An unusually obliging methionine marks this site: it sits on a target loop, its side chain flexible and nonpolar, and several binder residues gather around it. The target is a putative pre-16S rRNA nuclease from Bacteria, and the binder is a minibinder of 85 residues. Structures and mutational effects alike were computed, not measured at the bench.

Target sequence: MYRLKEERTLAIDFGSKRIGIAITDPLNMFAYPLTTLSNDSTFIEKFKKILTEYSVVRIIVGMPYKESGEESVTGKVVLEFVENLKKQVTLEIILADERYSSEIAKQRIIESVPSKKKRRDKSLLDKNAAAVILEDYLRSNCS

Starting binder: QRSREYRELRELLREFKREGKVSPEFKERFFKRRPNLSPEMRAFYEKLFAKLSKLGPAELEEIIEALAEAMIARFGVTEEEFRRQ

Structure prediction before any mutation:
């Protein structure tokens, strides 16, 4: 009954204020934006509920490299977040390149959201950026 | 325009729900109606059909609803728009 949901992959677009979350469908065929959580003390409990509800087996975290391919100051904060997350969950955590995910997410919002005011919703951008990250992972790793 | 991907997947899910199973004949009709699919999209649908064909009727119905929810979220449509005939 729930066998196919046991292999969902989740992606995180980490930010100082908000954390965008995307997930795969039960067949692991495509990614979609799920939600955006506040980056505060409530994050970890809400995140763990998502992991259980969707039977997540793998976590992808976007890594904002500089254009030269080297880590950035923001990237160091992401690495710290990942290290702390590893203390809270036992799932596999993979770093993925997110250098262009925001621009792709903005374009998708323009194409799918008719209201110009809704297009500027940062929560919508964050979770769509997470979906771009996850889509890239699927294209590269799940043939 | 809504992406071609959205419209094709929506049509496919509606046909699956109507038929209640994934048959070789259904797959053959799907591709015959779409001779101009890119190799990339054809590979995507071949993989999707392979996964769906392993499901019994109850699992298929559950997965179709989950895929519909995913499509609504991915393409930014409303549930009303997605379900409109």
């Amino acid at each position: 009954m729930y066998r196919l949901k046991e292999e969902r992959t989740l992606a995180i677009d980490f930010g100082s204020k908000r954390i965008g979350i995307a997930i795969t469908d039960p067949l692991n065929m495509f990614a979609y934006p799920l939600t955006t959580l506040s980056n505060d003390s409530t994050f970890i409990e809400k995140f763990k509920k998502i992991l259980t509800e969707y039977s997540v087996v793998r976590i992808i975290v976007g890594m904002p490299y500089k254009e030269s391919g080297e880590e950035s100051v923001t990237g160091k904060v992401v690495l710290e977040f990942v290290e702390n997350l590893k203390k809270q969950v036992t799932l596999e955590i993979i770093l993925a390149d997110e250098r262009y995910s925001s621009e792709i997410a903005k374009q998708r919002i323009i194409e799918s959201v008719p209201s110009k005011k809704k297009r500027r919703d940062k929560s919508l951008l964050d979770k769509n950026a997470a979906a771009v990250i996850l889509e890239d992972y699927l294209r590269s790793n799940c043939s | 325009q809504r992406s071609r991907e959205y419209r094709e997947l929506r049509e496919l899910l509606r046909e699956f729900k109507r038929e209640g199973k994934v048959s070789p004949e259904f797959k053959e009709r799907f591709f015959k109606r779409r001779p101009n699919l890119s190799p990339e999209m054809r590979a995507f649908y071949e993989k999707l059909f392979a996964k769906l064909s392993k499901l019994g009727p109850a699992e298929l119905e559950e997965i179709i609803e989950a895929l519909a929810e995913a499509m609504i979220a991915r393409f930014g449509v409303t549930e009303e728009e997605f379900r409109r005939q």

The methionine is the target's Met29. In the starting design, Phe44, Lys47, Leu48 and Lys51 of binder helix 3 packed against it, and Lys51 also hydrogen-bonded to the backbone of target Leu27. Helix 4 of the binder ran alongside. Its Ile63, Ala66 and Leu67 covered target residues Leu4, Asp25, Pro26 and Leu27, while Ala70, Met71, Ala73 and Arg74 lay against the target's aromatic pair, Phe30 and Tyr32. This starting design served as the first template.

The first mutant combined Ala66Gly and Phe75Tyr, both on binder helix 4. Ala66 had packed against the target's Pro26, whereas Phe75 had only grazed Ser112. The predicted effect was negative, and the template stayed in place. Gly66 now made only marginal contact with Pro26, and Tyr75 had no lasting target contact. Losing the small methyl group at position 66 may have contributed, since glycine has no side chain to offer a nonpolar neighbor.

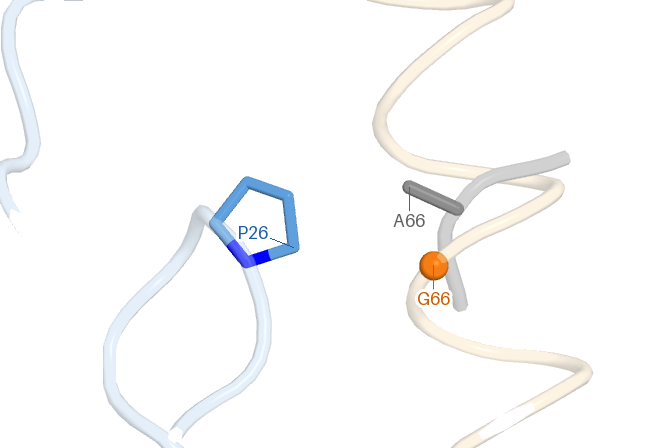
Close-up of Ala66Gly beside the target's Pro26, with the old side chain in gray, the new one in orange and the target residue in blue. In every panel, a dashed line is a polar contact in that particular model; the description keeps to bonds found in a majority of the models.

The next mutant carried Ala66Glu and Ala73Pro. In the template, Ala66 packed on target Pro26 and Ala73 on target Tyr32. This mutant underperformed the template in silico and was not carried forward. Glu66 gained a salt bridge with the target's Arg8 and a hydrogen bond to Tyr32, and kept Pro26. Pro73 moved to Pro33, while binder Arg74 lost its packing on Tyr32 and Arg108. Proline fits poorly within a helix, which may explain the loss, but the pair was not separated.

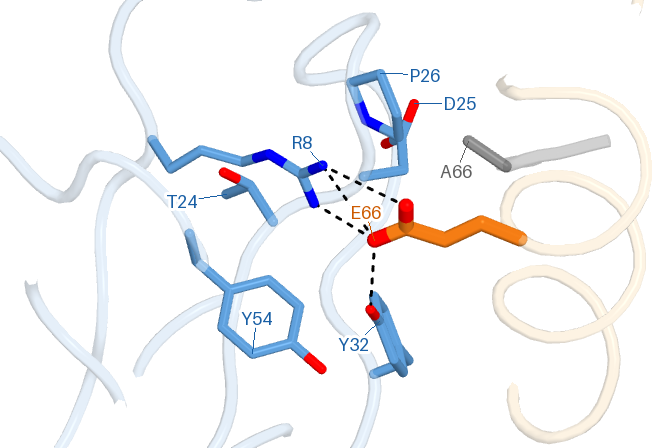
Close-up of Ala66Glu, with target residues Arg8, Thr24, Asp25, Pro26, Tyr32 and Tyr54.

Leu55Ile and Arg74Ile came together in the following mutant. Leu55, on a binder loop, had packed on the target's Leu4; Arg74, on helix 4, had packed on Tyr32 and Arg108 despite sharing a positive charge with the latter. Computed binding went down, so the template was unchanged. Ile55 touched both Leu4 and Leu27, and Ile74 packed on Phe30, but the binder's pose shifted and Met71 lost Phe30. Isoleucine removed the like charge near Arg108 along with the contact to Tyr32, and the lost contact probably cost more than the relief returned.

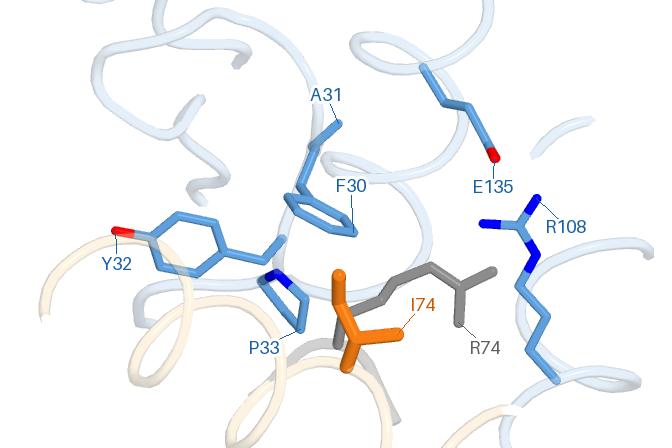
Close-up of Arg74Ile, with target residues Phe30, Ala31, Tyr32, Pro33, Arg108 and Glu135.

Glu62Asp was then paired with Ala66Glu. Glu62, on helix 4, had no lasting target contact, and Ala66 still packed on Pro26. The mutant outperformed the template in silico and became the new template. Asp62 formed a salt bridge with the target's Lys5, and Glu66 formed salt bridges with Lys5 and Arg8 while still packing on Pro26. Elsewhere, binder Lys51 gained a salt bridge with target Glu6. Acidic side chains facing two basic target residues are a plausible source of the gain, though the two mutations cannot be credited separately.

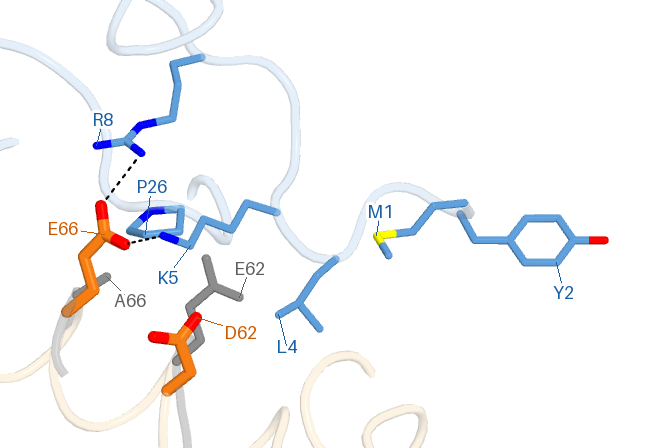
Close-up of Ala66Glu and Glu62Asp, with target residues Met1, Tyr2, Leu4, Lys5, Arg8 and Pro26.

On this new template, Phe44Tyr and Ala73Phe were introduced together. Phe44 packed on the target's Met29, and Ala73 on Tyr32. The predicted effect was strongly negative, and the template was retained. Tyr44 touched both Met29 and Phe30, and Phe73 reached Pro33, Arg108, Asn128, Ala131 and Val132. Meanwhile Glu66 lost its salt bridge with Lys5, and Arg74 lost Tyr32. The large phenyl ring at position 73 may have displaced neighbors that alanine had accommodated, so its additional contacts were no guarantee of a better interface.

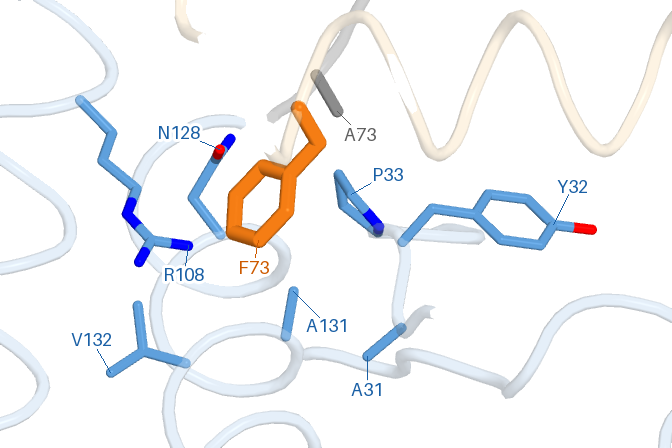
Close-up of Ala73Phe, the old binder laid onto the new pose, with target residues Ala31, Tyr32, Pro33, Arg108, Asn128, Ala131 and Val132.

Another mutant joined Lys47Ile to Leu55Trp. Lys47, on helix 3, packed on the target's Met29, while Leu55 now only brushed Leu4. This mutant was expected to be a weaker binder than the template, which remained. Ile47 kept Met29, and Trp55 packed on Tyr2, Arg3 and Leu4. Yet Lys51 lost its packing on Glu6, and Leu52 lost Leu27. The contacts gained by the bulky tryptophan evidently did not compensate, and the lists do not show which mutation was responsible.

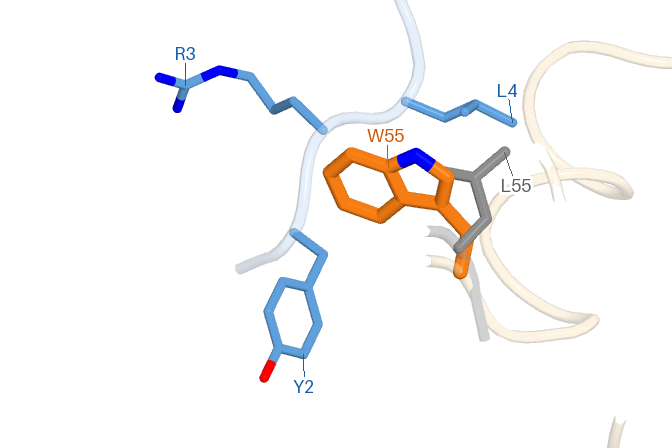
Close-up of Leu55Trp, with target residues Tyr2, Arg3 and Leu4.

Glu40Arg, on helix 3, and Leu60Arg, on helix 4, followed. Neither Glu40 nor Leu60 had any lasting contact with the target. The predicted effect was positive, and this mutant replaced the template. The contacts do not explain why: Arg40 came near the target's Arg139, a pairing of like charges, Arg60 touched nothing steadily, and Leu52 lost its packing on Leu27. The benefit belongs to the pair, with its origin unresolved.

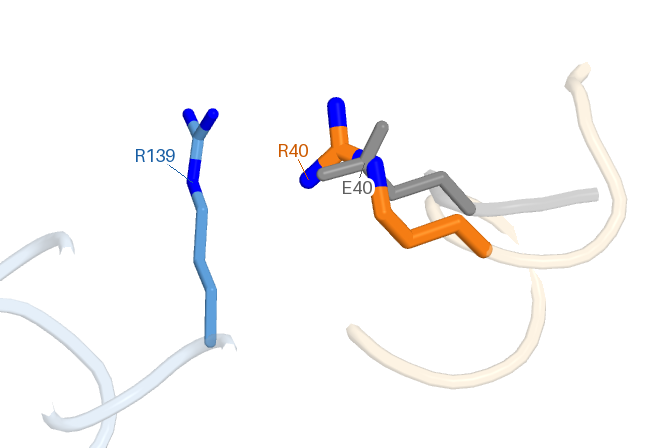
Close-up of Glu40Arg, with the target's Arg139.

The next mutant held Gln1Ser, at the binder's loose N-terminus, and Ala73Lys, on helix 4. Gln1 had no lasting target contact; Ala73 packed on Tyr32 and Pro33. Computed binding was essentially unchanged, and the template was kept. Ser1 likewise made no steady contact, while Lys73 held on to Tyr32 but gave up Pro33. Lysine's long, flexible chain could plausibly lie along the aromatic ring, which would fit the neutral result.

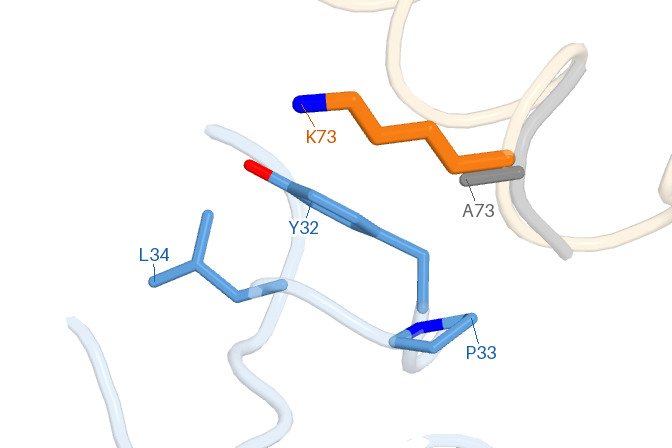
Close-up of Ala73Lys, with target residues Tyr32, Pro33 and Leu34.

Glu59Leu was combined with Met71Ala, both on helix 4. Glu59 packed on the target's Tyr2 and Leu4, and Met71 on Phe30. The mutant underperformed in silico, leaving the template as it was. Leu59 packed on Leu4 and Lys5 instead, and Leu52 and Ile63 gained contacts with Leu27 and Pro26. Ala71, however, scarcely reached Phe30. The loss of methionine's nonpolar bulk against that ring is a reasonable explanation, although Glu59Leu may have contributed.

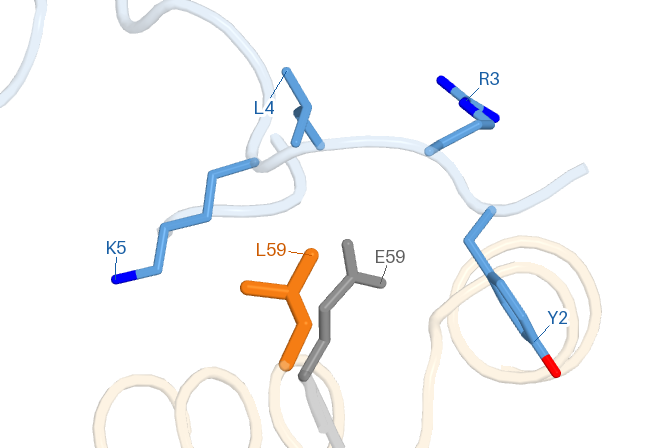
Close-up of Glu59Leu, with target residues Tyr2, Arg3, Leu4 and Lys5.

Arg40Ile and Glu66Asn came next. Arg40 stood near the like-charged Arg139 of the target; Glu66 made salt bridges with Lys5 and Arg8 and packed on Pro26. Computed binding fell sharply, and the template stood. Ile40 packed on Arg139, while Asn66 kept Pro26 and a hydrogen bond to Arg8. The salt bridges from Asp62 to Lys5 and from Lys51 to Glu6 also disappeared. Asparagine is polar but uncharged, so it could not replace glutamate's ionic pairing with the basic residues, a likely part of the loss.

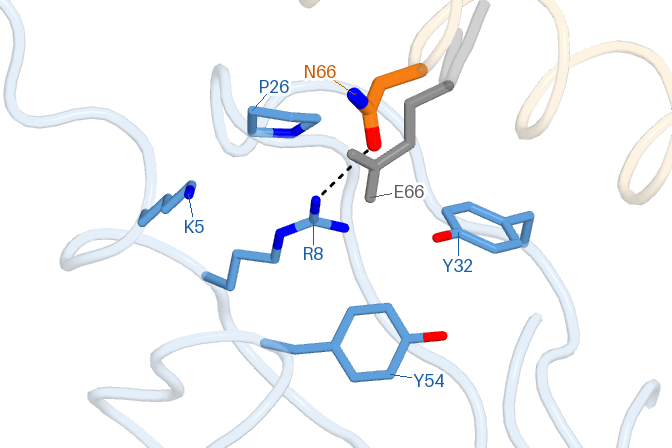
Close-up of Glu66Asn, with target residues Lys5, Arg8, Pro26, Tyr32 and Tyr54.

Leu9Phe, on helix 1, was tested with Phe44Leu, on helix 3. Leu9 had no lasting target contact, whereas Phe44 packed on Met29. The mutant was expected to be a much weaker binder, and the template did not change. Phe9 packed on Met29 and Phe30, but Leu44 touched nothing steadily, and Lys47 and Lys51 both lost Met29. An aromatic ring arriving from helix 1 apparently did not substitute for the one removed from helix 3.

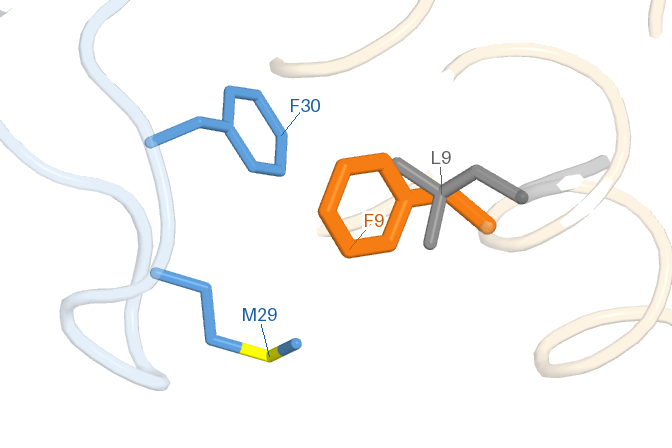
Close-up of Leu9Phe, with target residues Met29 and Phe30.

Lys47Asn and Ile63Leu formed the following mutant. Lys47 packed on Met29 and hydrogen-bonded to the backbone of target Ser143; Ile63 packed on Lys5 and Leu27. The predicted effect was strongly negative, so the template was kept. Asn47 made no lasting contact, Leu63 packed on Pro26 and Leu27, and the pose shifted. Lys51 also lost Met29 and its hydrogen bond to the Leu27 backbone. Asparagine is shorter than lysine and may simply have failed to reach, but Ile63Leu cannot be excluded as a cause.

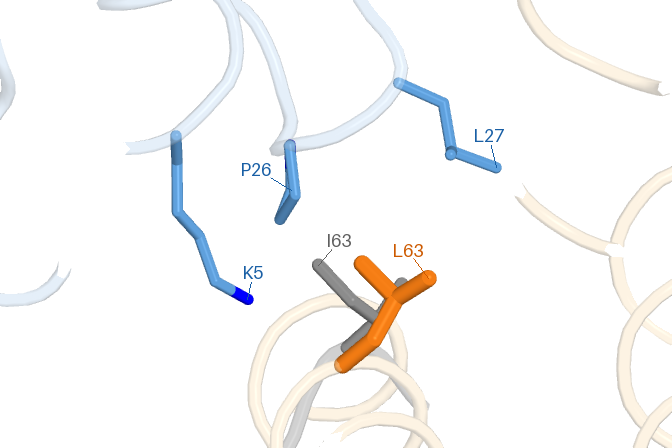
Close-up of Ile63Leu, with target residues Lys5, Pro26 and Leu27.

Phe44Tyr returned, this time with Lys54Phe, also on helix 3. Phe44 packed on Met29, and Lys54 only skimmed the target's Tyr2. Computed binding again dropped by a wide margin, and the template held. Tyr44 still packed on Met29 and its side chain added a hydrogen bond to that residue's backbone; Phe54 had no steady contact. The contact lists therefore do not account for the loss. A polar hydroxyl near a largely nonpolar contact may carry a cost, but Lys54Phe could share the blame.

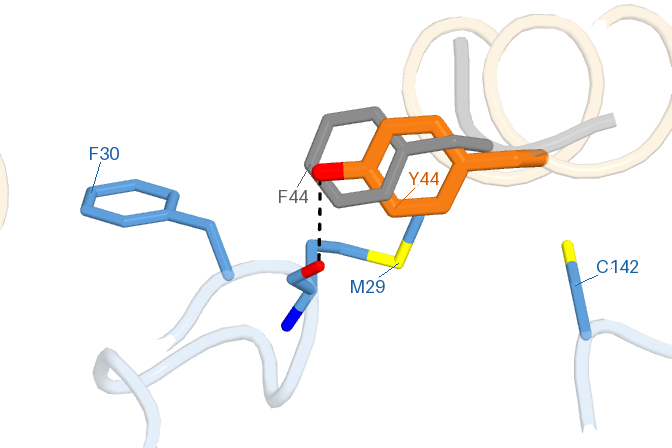
Close-up of Phe44Tyr, the old binder laid onto the new pose, with target residues Met29, Phe30 and Cys142.

Lys54Arg and Ala73Gly were then combined. Lys54 skimmed Tyr2, and Ala73 packed on Tyr32 and Pro33. The mutant was predicted to bind less well than the template, which was not replaced. Arg54 made only a slight approach to Leu4, and Gly73 had only fleeting contact with Tyr32 and Pro33. The missing methyl group at position 73 is the more visible change, and glycine's flexibility may also have loosened the helix.

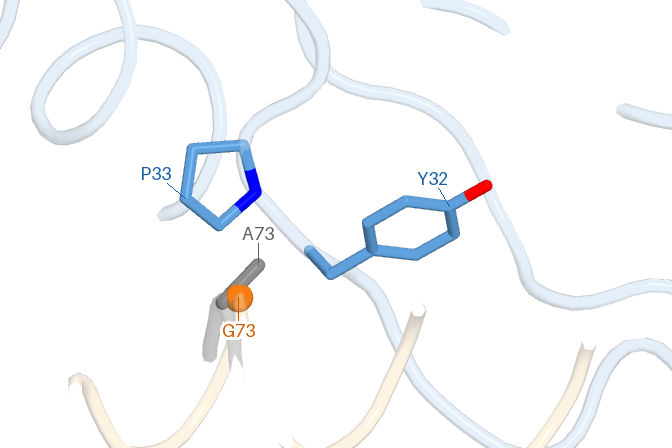
Close-up of Ala73Gly, with target residues Tyr32 and Pro33.

Phe44Leu was next joined by Lys54Arg. As before, Phe44 packed on Met29 and Lys54 hardly met Tyr2. The result was a large predicted loss, and the template remained. Leu44 did pack on Met29, but Lys47 no longer did, and Lys51 lost its hydrogen bond to the Leu27 backbone. Leucine is nonpolar but lacks an aromatic ring, and that difference may have undermined the surrounding contacts.

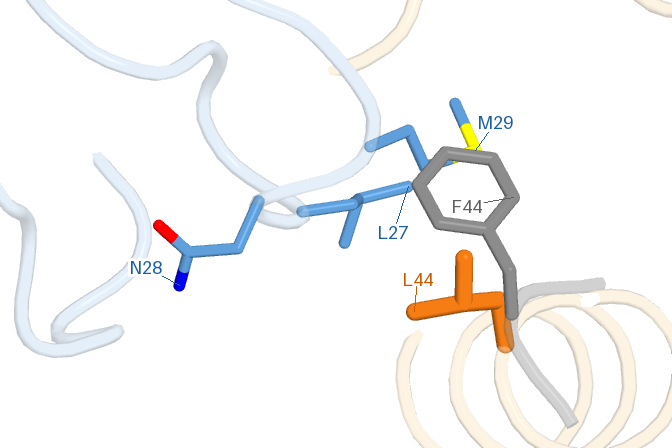
Close-up of Phe44Leu, the old binder laid onto the new pose, with target residues Leu27, Asn28 and Met29.

Two acidic positions on helix 4 changed in the mutant carrying Glu59Arg and Glu66Asp. Glu59 packed on Tyr2 and Leu4; Glu66 bridged Lys5 and Arg8 and packed on Pro26. The mutant underperformed the template in silico and was set aside. Arg59 gained a salt bridge with the target's Glu6, and Asp66 kept Arg8 and Pro26 but lost Lys5 and came near the like-charged Glu6. The bridges from Lys51 to Glu6 and Asp62 to Lys5 were lost too. Aspartate has the right charge but a shorter side chain, which may explain why it held only one of the two basic partners.

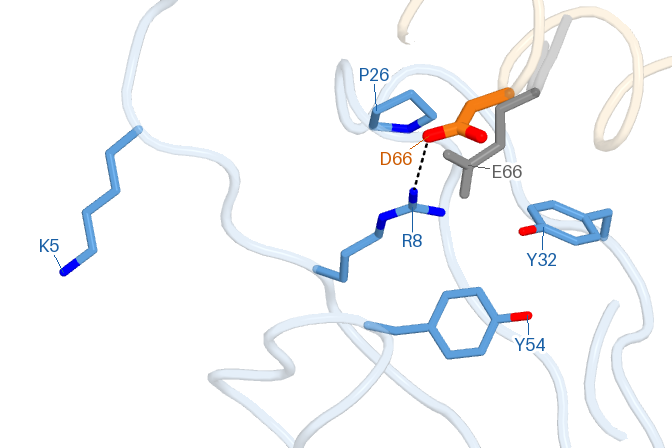
Close-up of Glu66Asp, with target residues Lys5, Arg8, Pro26, Tyr32 and Tyr54.

Gln1Lys accompanied a further Phe44Leu. Gln1 had no lasting target contact, and Phe44 packed on Met29. Computed binding went down markedly, and the template was unaffected. Lys1 still touched nothing steadily. Leu44 kept Met29, yet Lys47 lost it and Lys51 again lost its hydrogen bond to the Leu27 backbone. With so little sign of a role for position 1, the loss of the aromatic ring at position 44 is the likelier cause.

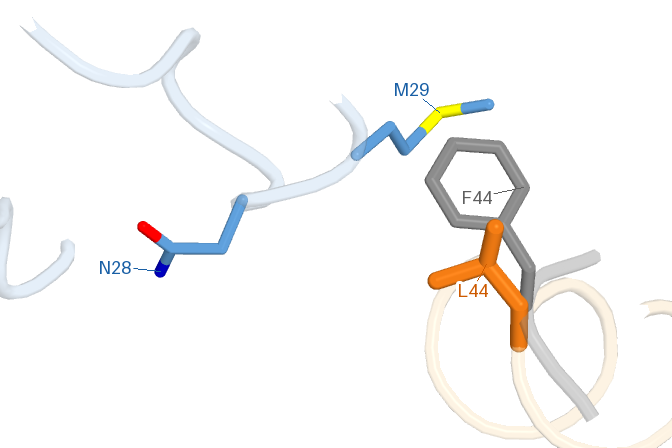
Close-up of Phe44Leu, the old binder laid onto the new pose, with target residues Asn28 and Met29.

Glu66Met and Phe75Thr, both on helix 4, made up the next mutant. Glu66 held Lys5, Arg8 and Pro26; Phe75 barely approached Ser112. The predicted effect was strongly negative, and the template was retained. The modelled complex was too uncertain for its new contacts to be read. Methionine cannot form salt bridges, so losing the negative charge between two basic target residues is a plausible contributor, with Phe75Thr an unresolved second factor.

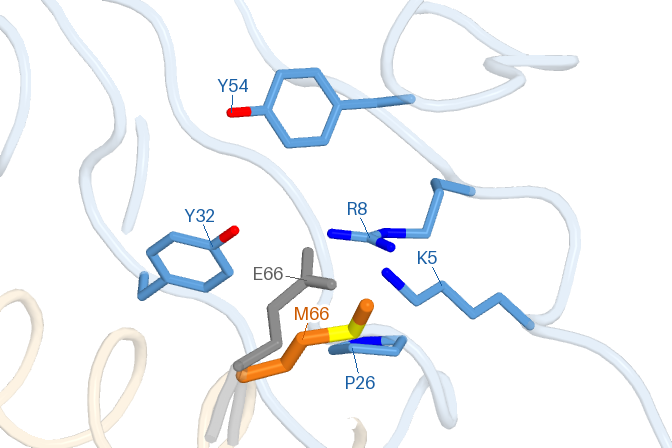
Close-up of Glu66Met, the variant laid onto the earlier design's pose, with target residues Lys5, Arg8, Pro26, Tyr32 and Tyr54.

Lys54Glu was paired with Ala73Lys. Lys54 grazed Tyr2, and Ala73 packed on Tyr32 and Pro33. This mutant was expected to be a weaker binder, so the template was not displaced. Glu54 had no steady contact, and Lys73 kept Tyr32 alone. The salt bridges from Lys51 to Glu6 and Asp62 to Lys5 were lost. Because Ala73Lys had been neutral alongside Gln1Ser, suspicion falls on the charge reversal at position 54, though not conclusively.

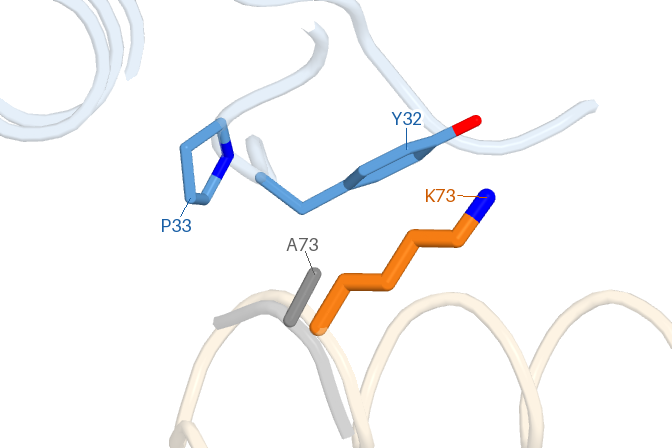
Close-up of Ala73Lys, with target residues Tyr32 and Pro33.

The best design overall was therefore the mutant that added Glu40Arg and Leu60Arg to Glu62Asp and Ala66Glu. It was predicted to be a far stronger binder than the starting design.

Final binder: QRSREYRELRELLREFKREGKVSPEFKERFFKRRPNLSPRMRAFYEKLFAKLSKLGPAEREDIIEELAEAMIARFGVTEEEFRRQ

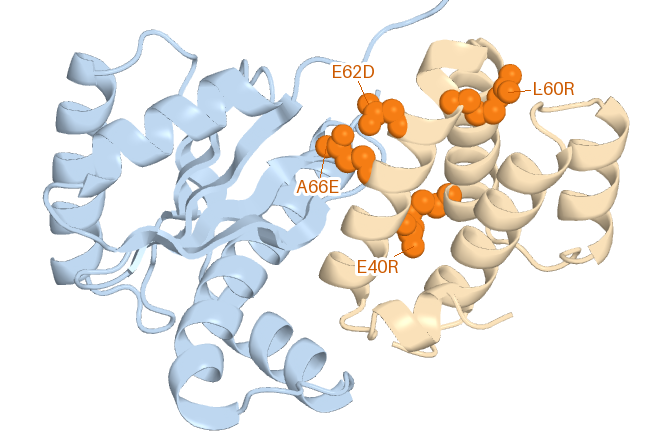
The whole final complex, with the target in pale blue, the binder in pale orange and the side chains that differ from the start shown as orange spheres.

What this target wants, according to the predictions, is an aromatic anchor on Met29. Binder position 44 favored phenylalanine: both tyrosine and leucine brought large predicted losses with every partner tried. Around it, Lys47 and Lys51 reached the backbones of Ser143 and Leu27, and Lys51 also paired with Glu6. Replacements of Lys47 scored worse, though always in company; Lys51 was never varied.

The second need is negative charge opposite Lys5 and Arg8. Glutamate at position 66, with aspartate at 62, accompanied a clear predicted gain, while glycine, asparagine, aspartate and methionine at 66 all appeared in weaker mutants. Glutamate there was not sufficient by itself, since it also appeared in a losing pair with Ala73Pro.

Against Phe30 and Tyr32, the predictions favor Met71 and a modest residue at 73. Alanine served well there and lysine was tolerated once, whereas proline, phenylalanine and glycine came with losses. Arg74, which in the final model also bridges Glu135, is best left in place on the present evidence. The arginines at 40 and 60 are worth keeping as a pair, but their benefit lacks a contact-based explanation. Above all, the predictions advise against judging a mutation by the number of neighbors it gains: several larger side chains found new contacts while the surrounding network came apart.